The target is a DUF1934 domain-containing protein from Bacillus.

Target sequence: MPNNPAEQMPVKINVKTVIHQDNDQETYELTTFGKHFHKDNDTYLQYEEAMEEGQIKTIVKIAESDALILRSGAVKMRLALSRGQNRAGSYETPYGTFRTSATVKRLDHIFHDQIRSGSLELLYDFFMEGARAGTYQMTITYEEEGQ

Starting minibinder sequence: DRAGYQELKISLPRLGRSLRVVSRPGRVTVELVRDDVPTTSEAPDLAEYYRAVRAIVSSRREIARVAARYGVPGALVALLLRD

Here is the predicted structure of the unmutated complex.
Amino acid sequence: MPNNPAEQMPVKINVKTVIHQDNDQETYELTTFGKHFHKDNDTYLQYEEAMEEGQIKTIVKIAESDALILRSGAVKMRLALSRGQNRAGSYETPYGTFRTSATVKRLDHIFHDQIRSGSLELLYDFFMEGARAGTYQMTITYEEEGQ
Amino acid sequence: DRAGYQELKISLPRLGRSLRVVSRPGRVTVELVRDDVPTTSEAPDLAEYYRAVRAIVSSRREIARVAARYGVPGALVALLLRD
Repeated sequence: MPNNPAEQMPVKINVKTVIHQDNDQETYELTTFGKHFHKDNDTYLQYEEAMEEGQIKTIVKIAESDALILRSGAVKMRLALSRGQNRAGSYETPYGTFRTSATVKRLDHIFHDQIRSGSLELLYDFFMEGARAGTYQMTITYEEEGQ
Repeated sequence: DRAGYQELKISLPRLGRSLRVVSRPGRVTVELVRDDVPTTSEAPDLAEYYRAVRAIVSSRREIARVAARYGVPGALVALLLRD
């Protein structure tokens, strides 16, 4: 099947981020719908968000010991996550641009074939312009749409 | 209806504040809890809602700073909760 795109599965996606800094905790949780597909043995999630200046497209690439979160459109973001490593990234917005990095403590991805759902669990220290901005616990789950 | 559906929740338990934005085609509903008092509001879409929030929240510099933590939509909402 040359030139056929990877088969896409429509999914419900939940991204929950708990941010810890100085005995304080903040929670961010997004529920949306998007697409799941495989490419070169990696898992991809894709979804869109609206904002004032237009759409933001998010791609989450999940590999064995790495993940990459990219945003494009109204913002441009690169968040590189490698188990046990510090990786540089960036976040460009209409309101400002940041050099970032993340030191990943945990990265676990599980896919359940029978119920066509999965999860990516991330625990990382996040840095903005060289200063620690908190410890992020991010859980991304996806399940086949129509469950 | 899942088409165009999006839900964003932000919680700042230290401040006792939270916000839930639900977006569907043609309608955005918002539940805001501040000091244990819930209020609701509506907008025709997310772009209009975020534009209205942008008009209320602090400087572009503050939005940019917080956006690295939450993304820009989340930063607007988080700053609204702190207002």

All structures and binding outcomes here are computational predictions, and none has been measured.

Step 1 applies Gln6Asn, Leu8Gln and Ile63Phe to the binder. On its first strand, Gln6 packs against target Leu30, Thr32 and Glu49, with hydrogen bonds to Thr32 and the Glu48 backbone, and Leu8 touches target Tyr28. Ile63, in helix 2, meets target Tyr95. Computed binding falls sharply, and the starting design remains the current lead. No reliable pose emerges, so new contacts cannot be assigned. Shortening one strand side chain and making another polar may undermine the packing there.

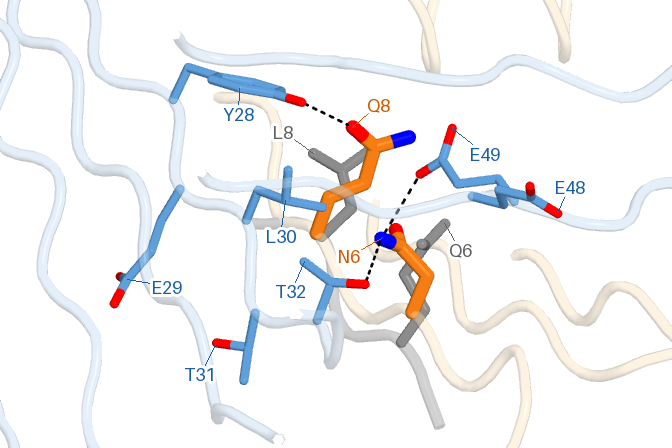
Gln6Asn and Leu8Gln near target Tyr28, Leu30, Thr32 and Glu49, with old side chains gray, new ones orange and target residues blue. The close-ups each come from a single predicted structure, whose polar contacts are dashed; the text follows the consensus of the predictions, so the two can differ.

Step 2 makes Ser11Thr and Leu81Arg. Ser11 pairs through its backbone with target Thr27, while Leu81, in helix 3, has no lasting contact. The edits are predicted to stabilize the complex, and this design becomes the current lead. Thr11 keeps the pairing, and Arg81 forms a salt bridge with target Glu26. Threonine's preference for strands and the new charge pair could each contribute.

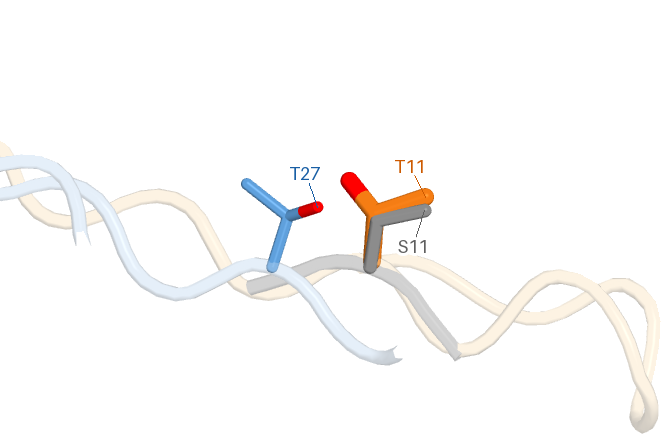
Ser11Thr beside target Thr27.

Step 3 combines Ala67His and Ala75Ser. Ala67, in helix 2, grazes target Met51 and Tyr91, and the backbone of Ala75, in helix 3, hydrogen-bonds to target Glu52. Computed binding is essentially unchanged, and neither edit is kept. His67 packs against Met51 and Tyr91 and hydrogen-bonds to target Glu53 and Tyr91, while Ser75 adds a bond to Glu52. Contacts lost at binder Leu8, Leu46 and Tyr50 may offset these gains.

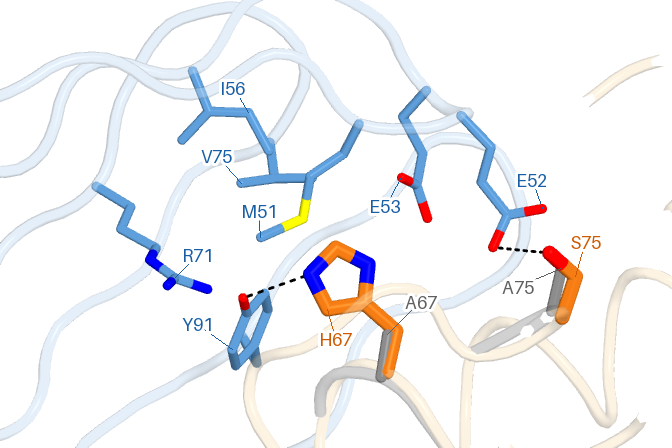
Ala67His and Ala75Ser with target Met51, Glu52, Glu53 and Tyr91.

Step 4 introduces Thr39Val, Tyr50Arg and Arg65Leu. Thr39, on strand 4, makes no persistent contact. Tyr50, in helix 1, hydrogen-bonds to the backbone of target Ala50 and lies against Met51 and Glu52, while Arg65, in helix 2, rests on target Phe98. The set is computed to be strongly unfavorable and is dropped. Val39 stays clear of the target, Leu65 still meets Phe98, and Arg50 bonds to the Met51 backbone instead. A flexible arginine may replace the flat ring poorly, although no edit is isolated.

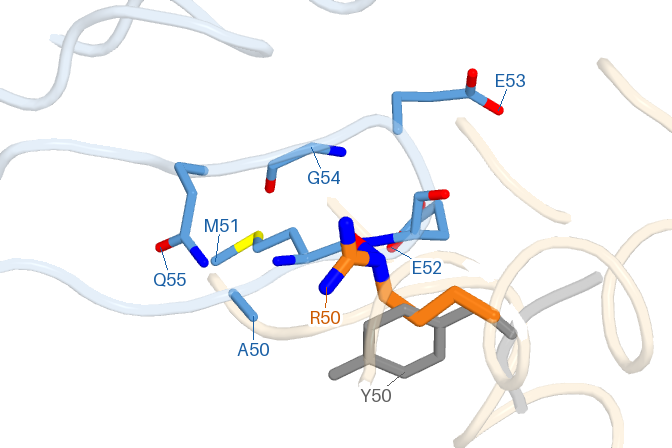
Tyr50Arg against the target stretch from Ala50 to Gln55.

Step 5 tests Gln6Ser, Arg60Tyr and Ala68Tyr. In the current lead, Gln6 touches target Leu30 and bonds to the Ala50 backbone. The loop residue Arg60 packs and hydrogen-bonds with target Tyr95, and Ala68, in helix 2, sits against target Tyr91, Phe98 and Met128. A large destabilization is predicted, so the current lead stands. Ser6 hardly reaches the target, Tyr60 retains only packing, and Tyr68 loses Tyr91. Serine is probably too short at 6, and tyrosine may be too bulky at 68.

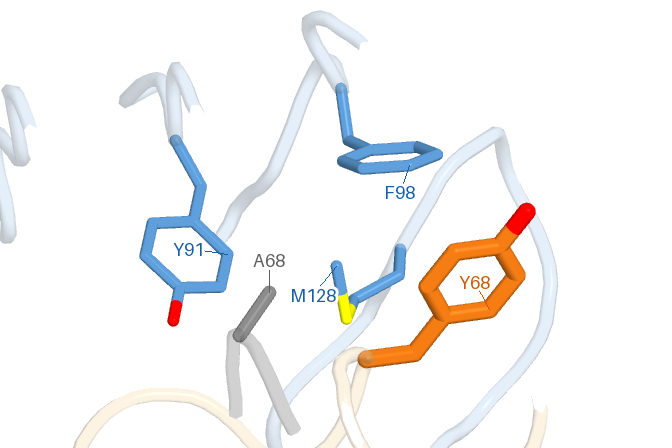
Ala68Tyr among target Tyr91, Phe98 and Met128.

Step 6 brings Arg2Tyr, Leu46Trp and Pro73Lys. Arg2, in the N-terminal loop, touches target Phe33 and Glu145. Leu46, in helix 1, meets target Ala50, and the loop residue Pro73 meets target Met51. Computed binding goes down, and the edits are discarded. Tyr2 only brushes Phe33, Trp46 extends to Met51, and Lys73 gains a hydrogen bond to target Tyr28 and a salt bridge with Glu49. The lost Arg2 contacts or a looser loop without proline may outweigh these additions.

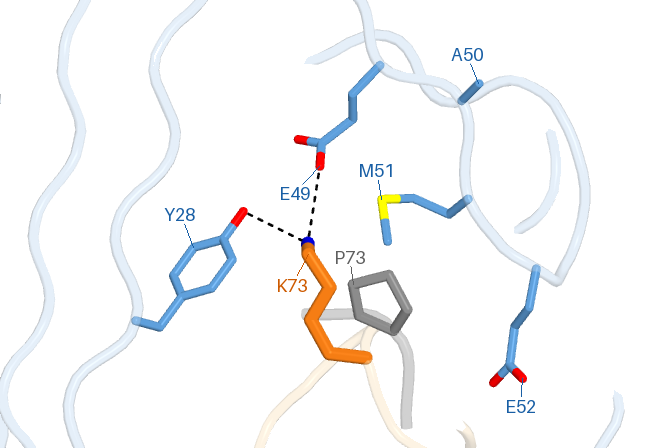
Pro73Lys near target Tyr28, Glu49 and Met51.

Step 7 pairs Tyr50Ile with Arg81Phe. Tyr50 lies along target Ala50 to Glu52, and Arg81 forms the salt bridge with target Glu26. The pair is predicted to destabilize the complex and is not retained. Ile50 touches only Glu52, and Phe81 scarcely meets Glu26. Neither hydrophobic side chain can reproduce its predecessor's polar interaction, which likely accounts for the decline.

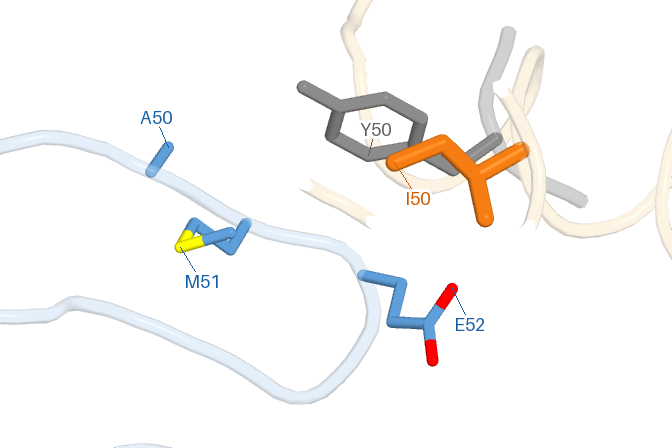
Tyr50Ile beside target Ala50, Met51 and Glu52.

Step 8 revisits Arg65Leu and Ala67His together. Arg65 rests on target Phe98, and Ala67 lies just within reach of target Met51 and Tyr91. The combination is computed to be unfavorable, leaving the current lead in place. Leu65 keeps Phe98, and His67 packs against target Met51, Val75 and Tyr91 without its earlier hydrogen bonds. Because His67 is tolerated in step 3, suspicion falls on Leu65, though its own contacts offer no explanation.

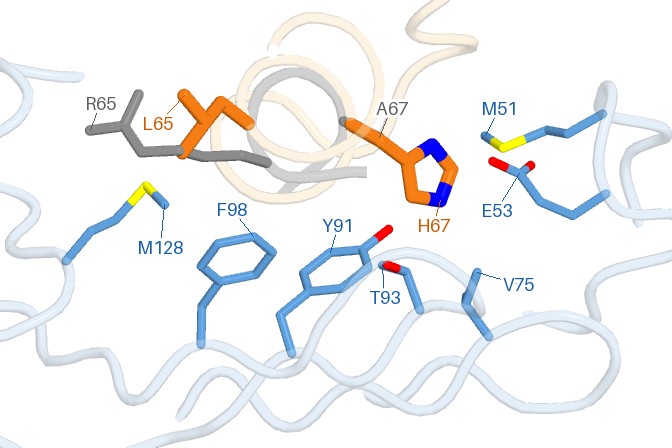
Ala67His and Arg65Leu with target Met51, Val75, Tyr91 and Phe98.

Step 9 makes Leu8Ala, Leu12Arg and Arg61Lys. On the first strand, Leu8 touches target Leu30 and Leu12 touches target Glu26. Arg61, in helix 2, bonds to the target Tyr95 backbone and packs against Phe98. Computed binding drops steeply, and the set is rejected. Ala8 meets target Tyr28 instead, Arg12 forms salt bridges with target Asp24 and Glu26, and Lys61 disengages. The charge pairs apparently cannot make up for losing leucine bulk and the Arg61 contacts.

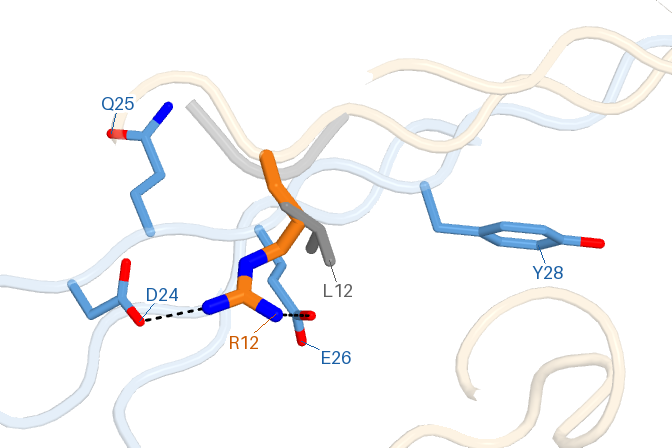
Leu12Arg near target Asp24 and Glu26.

Step 10 combines Asp1Asn, Arg60Ser and Ala75Ser. Asp1 has no lasting contact, Arg60 packs and hydrogen-bonds with target Tyr95, and Ala75 bonds to target Glu52 through its backbone. Computed binding goes up, making this design the current lead. Asn1 remains free, and Ser75 adds a side-chain bond to Glu52. Ser60 largely releases Tyr95, which binder Ser59 now touches, while binder Arg61 switches its hydrogen bond to the target Thr97 backbone. The added bond or the rearranged loop may help, but Ser75 also appears in the neutral step 3 and cannot take sole credit.

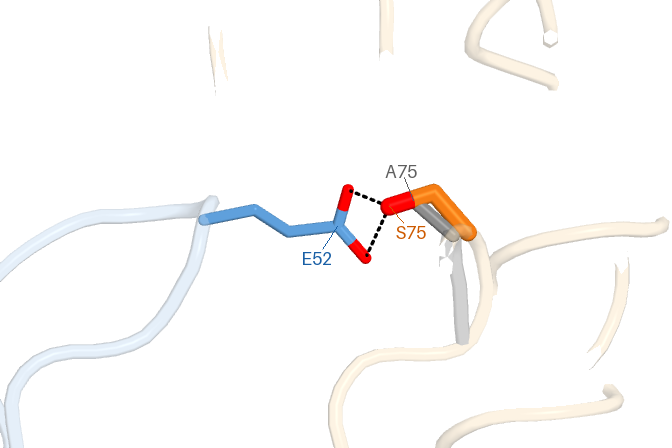
Ala75Ser beside target Glu52.

Step 11 tests Tyr50Arg with Val72Tyr. Tyr50 still lies along target Ala50 to Glu52, and Val72, in the loop after helix 2, touches target Tyr28. The edits are predicted to destabilize the complex severely and are set aside. Arg50 keeps the tyrosine's contacts and adds a salt bridge with Glu52, and Tyr72 still meets Tyr28. These contacts do not explain the loss, but every design lacking the ring at 50 fares worse, suggesting that its shape matters.

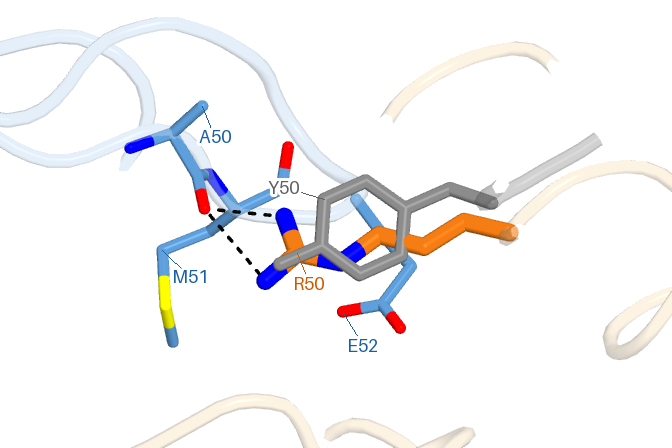
Tyr50Arg with target Ala50, Met51 and Glu52.

Step 12 applies Arg2Lys, Lys9Arg and Leu12Asn. Arg2 packs against target Phe33 and forms a salt bridge with Glu145, Lys9 pairs with the target Glu29 backbone, and Leu12 rests on target Glu26. The result is computed to be unfavorable, and the current lead is unchanged. Lys2 keeps the packing without the salt bridge, Arg9 preserves the pairing, and Asn12 hydrogen-bonds to target Asp24 and Glu26. Lysine's shorter reach or asparagine's poor fit to strands could be responsible.

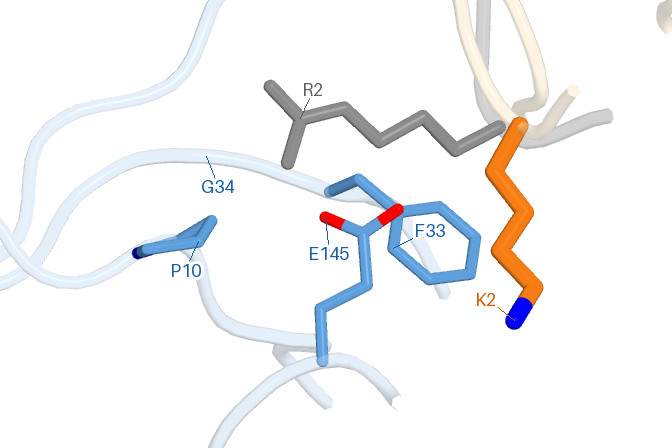
Arg2Lys near target Phe33 and Glu145.

Step 13 introduces Arg65Glu and Ala68Ser in helix 2. Both original residues touch target Phe98, and Ala68 also meets target Tyr91. Computed binding goes down markedly, and neither edit survives. The binder shifts its pose, and both positions lose steady contact. A carboxylate and a hydroxyl probably suit this aromatic patch less well than arginine's long side chain and alanine's methyl group.

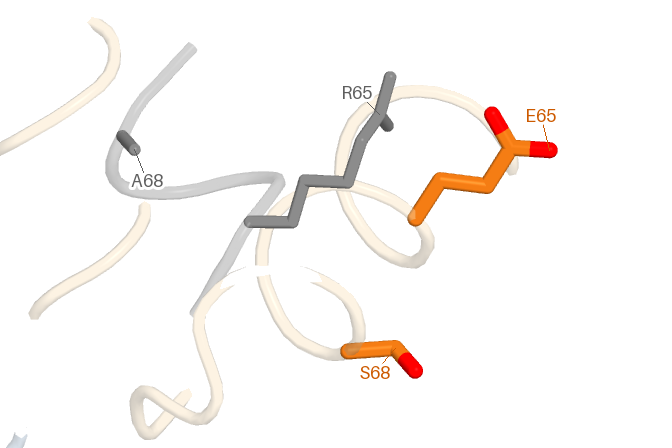
Ala68Ser and Arg65Glu with the old binder laid onto the new pose, where no target residue is close enough to be drawn.

Step 14 makes Arg2Phe, Leu46Ala and Tyr70Leu. Arg2 engages target Phe33 and Glu145, and Leu46 touches target Ala50. Tyr70, in helix 2, packs against target Ile19 and hydrogen-bonds to Glu26. Destabilization is predicted, so the current lead is retained. Phe2 detaches, and Ala46 and Leu70 make only glancing contact. The loss of charge, reach and a hydroxyl may each play a part.

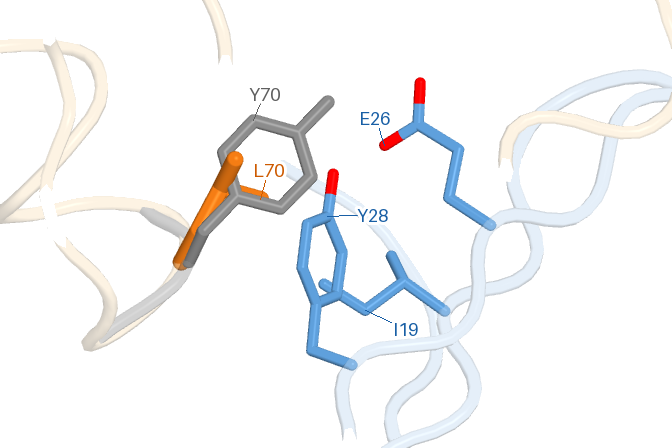
Tyr70Leu near target Ile19, Glu26 and Tyr28.

Step 15 brings Ile10Tyr, Arg54Tyr and Tyr70Phe. Ile10, on the first strand, grazes target Thr27, Arg54, in helix 1, bonds to the target Glu52 backbone, and Tyr70 bridges target Ile19 and Glu26. Computed binding declines, and the edits are not carried forward. Tyr10 hydrogen-bonds to Glu26 and packs against target Tyr28, Tyr54 loses contact, and Phe70 moves to target Leu79. The hydroxyl at 70 may be what holds that ring in place.

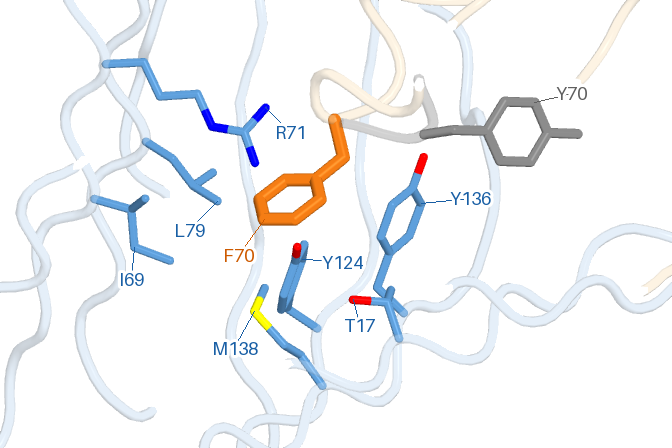
Tyr70Phe among target residues including Thr17, Leu79 and Tyr136.

Step 16 combines Gln6Arg, Arg69Gln and Val72Leu. Gln6 touches target Leu30 and Glu49 and bonds to the Ala50 backbone, and Val72 meets target Tyr28. Arg69, in helix 2, packs against target Met128 and Ala133 and hydrogen-bonds to Gln21, the Ala133 backbone and, through its own backbone, Tyr136. The set is computed to be highly unfavorable and is dropped. Arg6 retains only Glu49, Leu72 still meets Tyr28, and Gln69 loses the bonds to Gln21 and Ala133. The missing hydrogen bonds at 6 and 69 are a plausible cause.

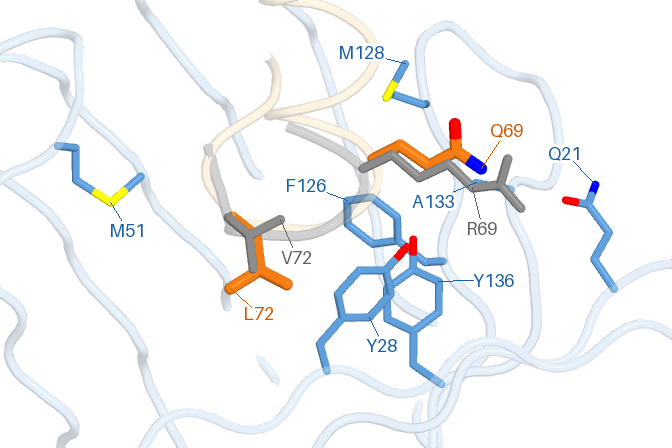
Arg69Gln and Val72Leu with target Gln21, Tyr28, Met128 and Ala133.

The best design comes from step 10 and carries Asp1Asn, Ser11Thr, Arg60Ser, Ala75Ser and Leu81Arg. Its interface is modelled with confidence, and it is predicted to bind better than the starting design.

Final sequence: NRAGYQELKITLPRLGRSLRVVSRPGRVTVELVRDDVPTTSEAPDLAEYYRAVRAIVSSSREIARVAARYGVPGSLVALLRRD

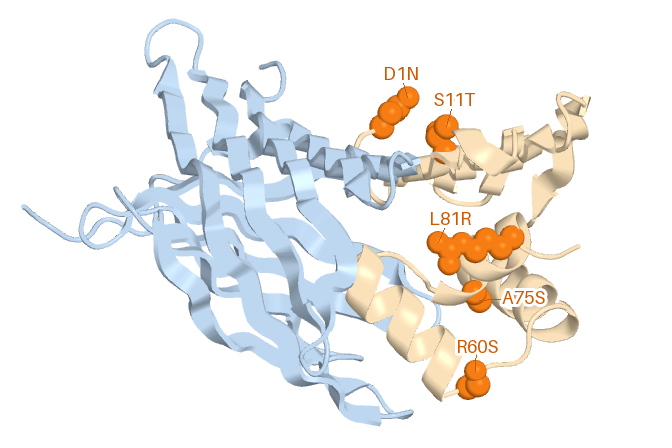
The final complex, with the target pale blue, the binder pale orange and side chains that differ from the start as orange spheres.

Since edits always come in groups, individual preferences remain inferences. The predictions favor a binder strand whose residues 7, 9 and 11 pair with the backbone of target Thr31, Glu29 and Thr27, supported by glutamine at 6, leucine at 8 and 12, and arginine at 2 facing target Glu145. Against target Tyr91 and Phe98, they favor a helix with a small nonpolar residue at 68 and arginines at 61 and 65, with Arg69 reaching target Gln21 and Ala133. Target Glu26 is best met by binder Tyr70 and Arg81. Target Ala50 to Glu52 suits a tyrosine at 50 and accepts a serine hydroxyl at 75, while binder position 60 can be small.

The predictions disfavor replacing Gln6 or Tyr50, placing bulky or polar residues at 68, swapping Arg2 or Arg61 for lysine, and removing the hydroxyl at 70. Extra salt bridges do not rescue computed binding when established contacts are lost alongside them.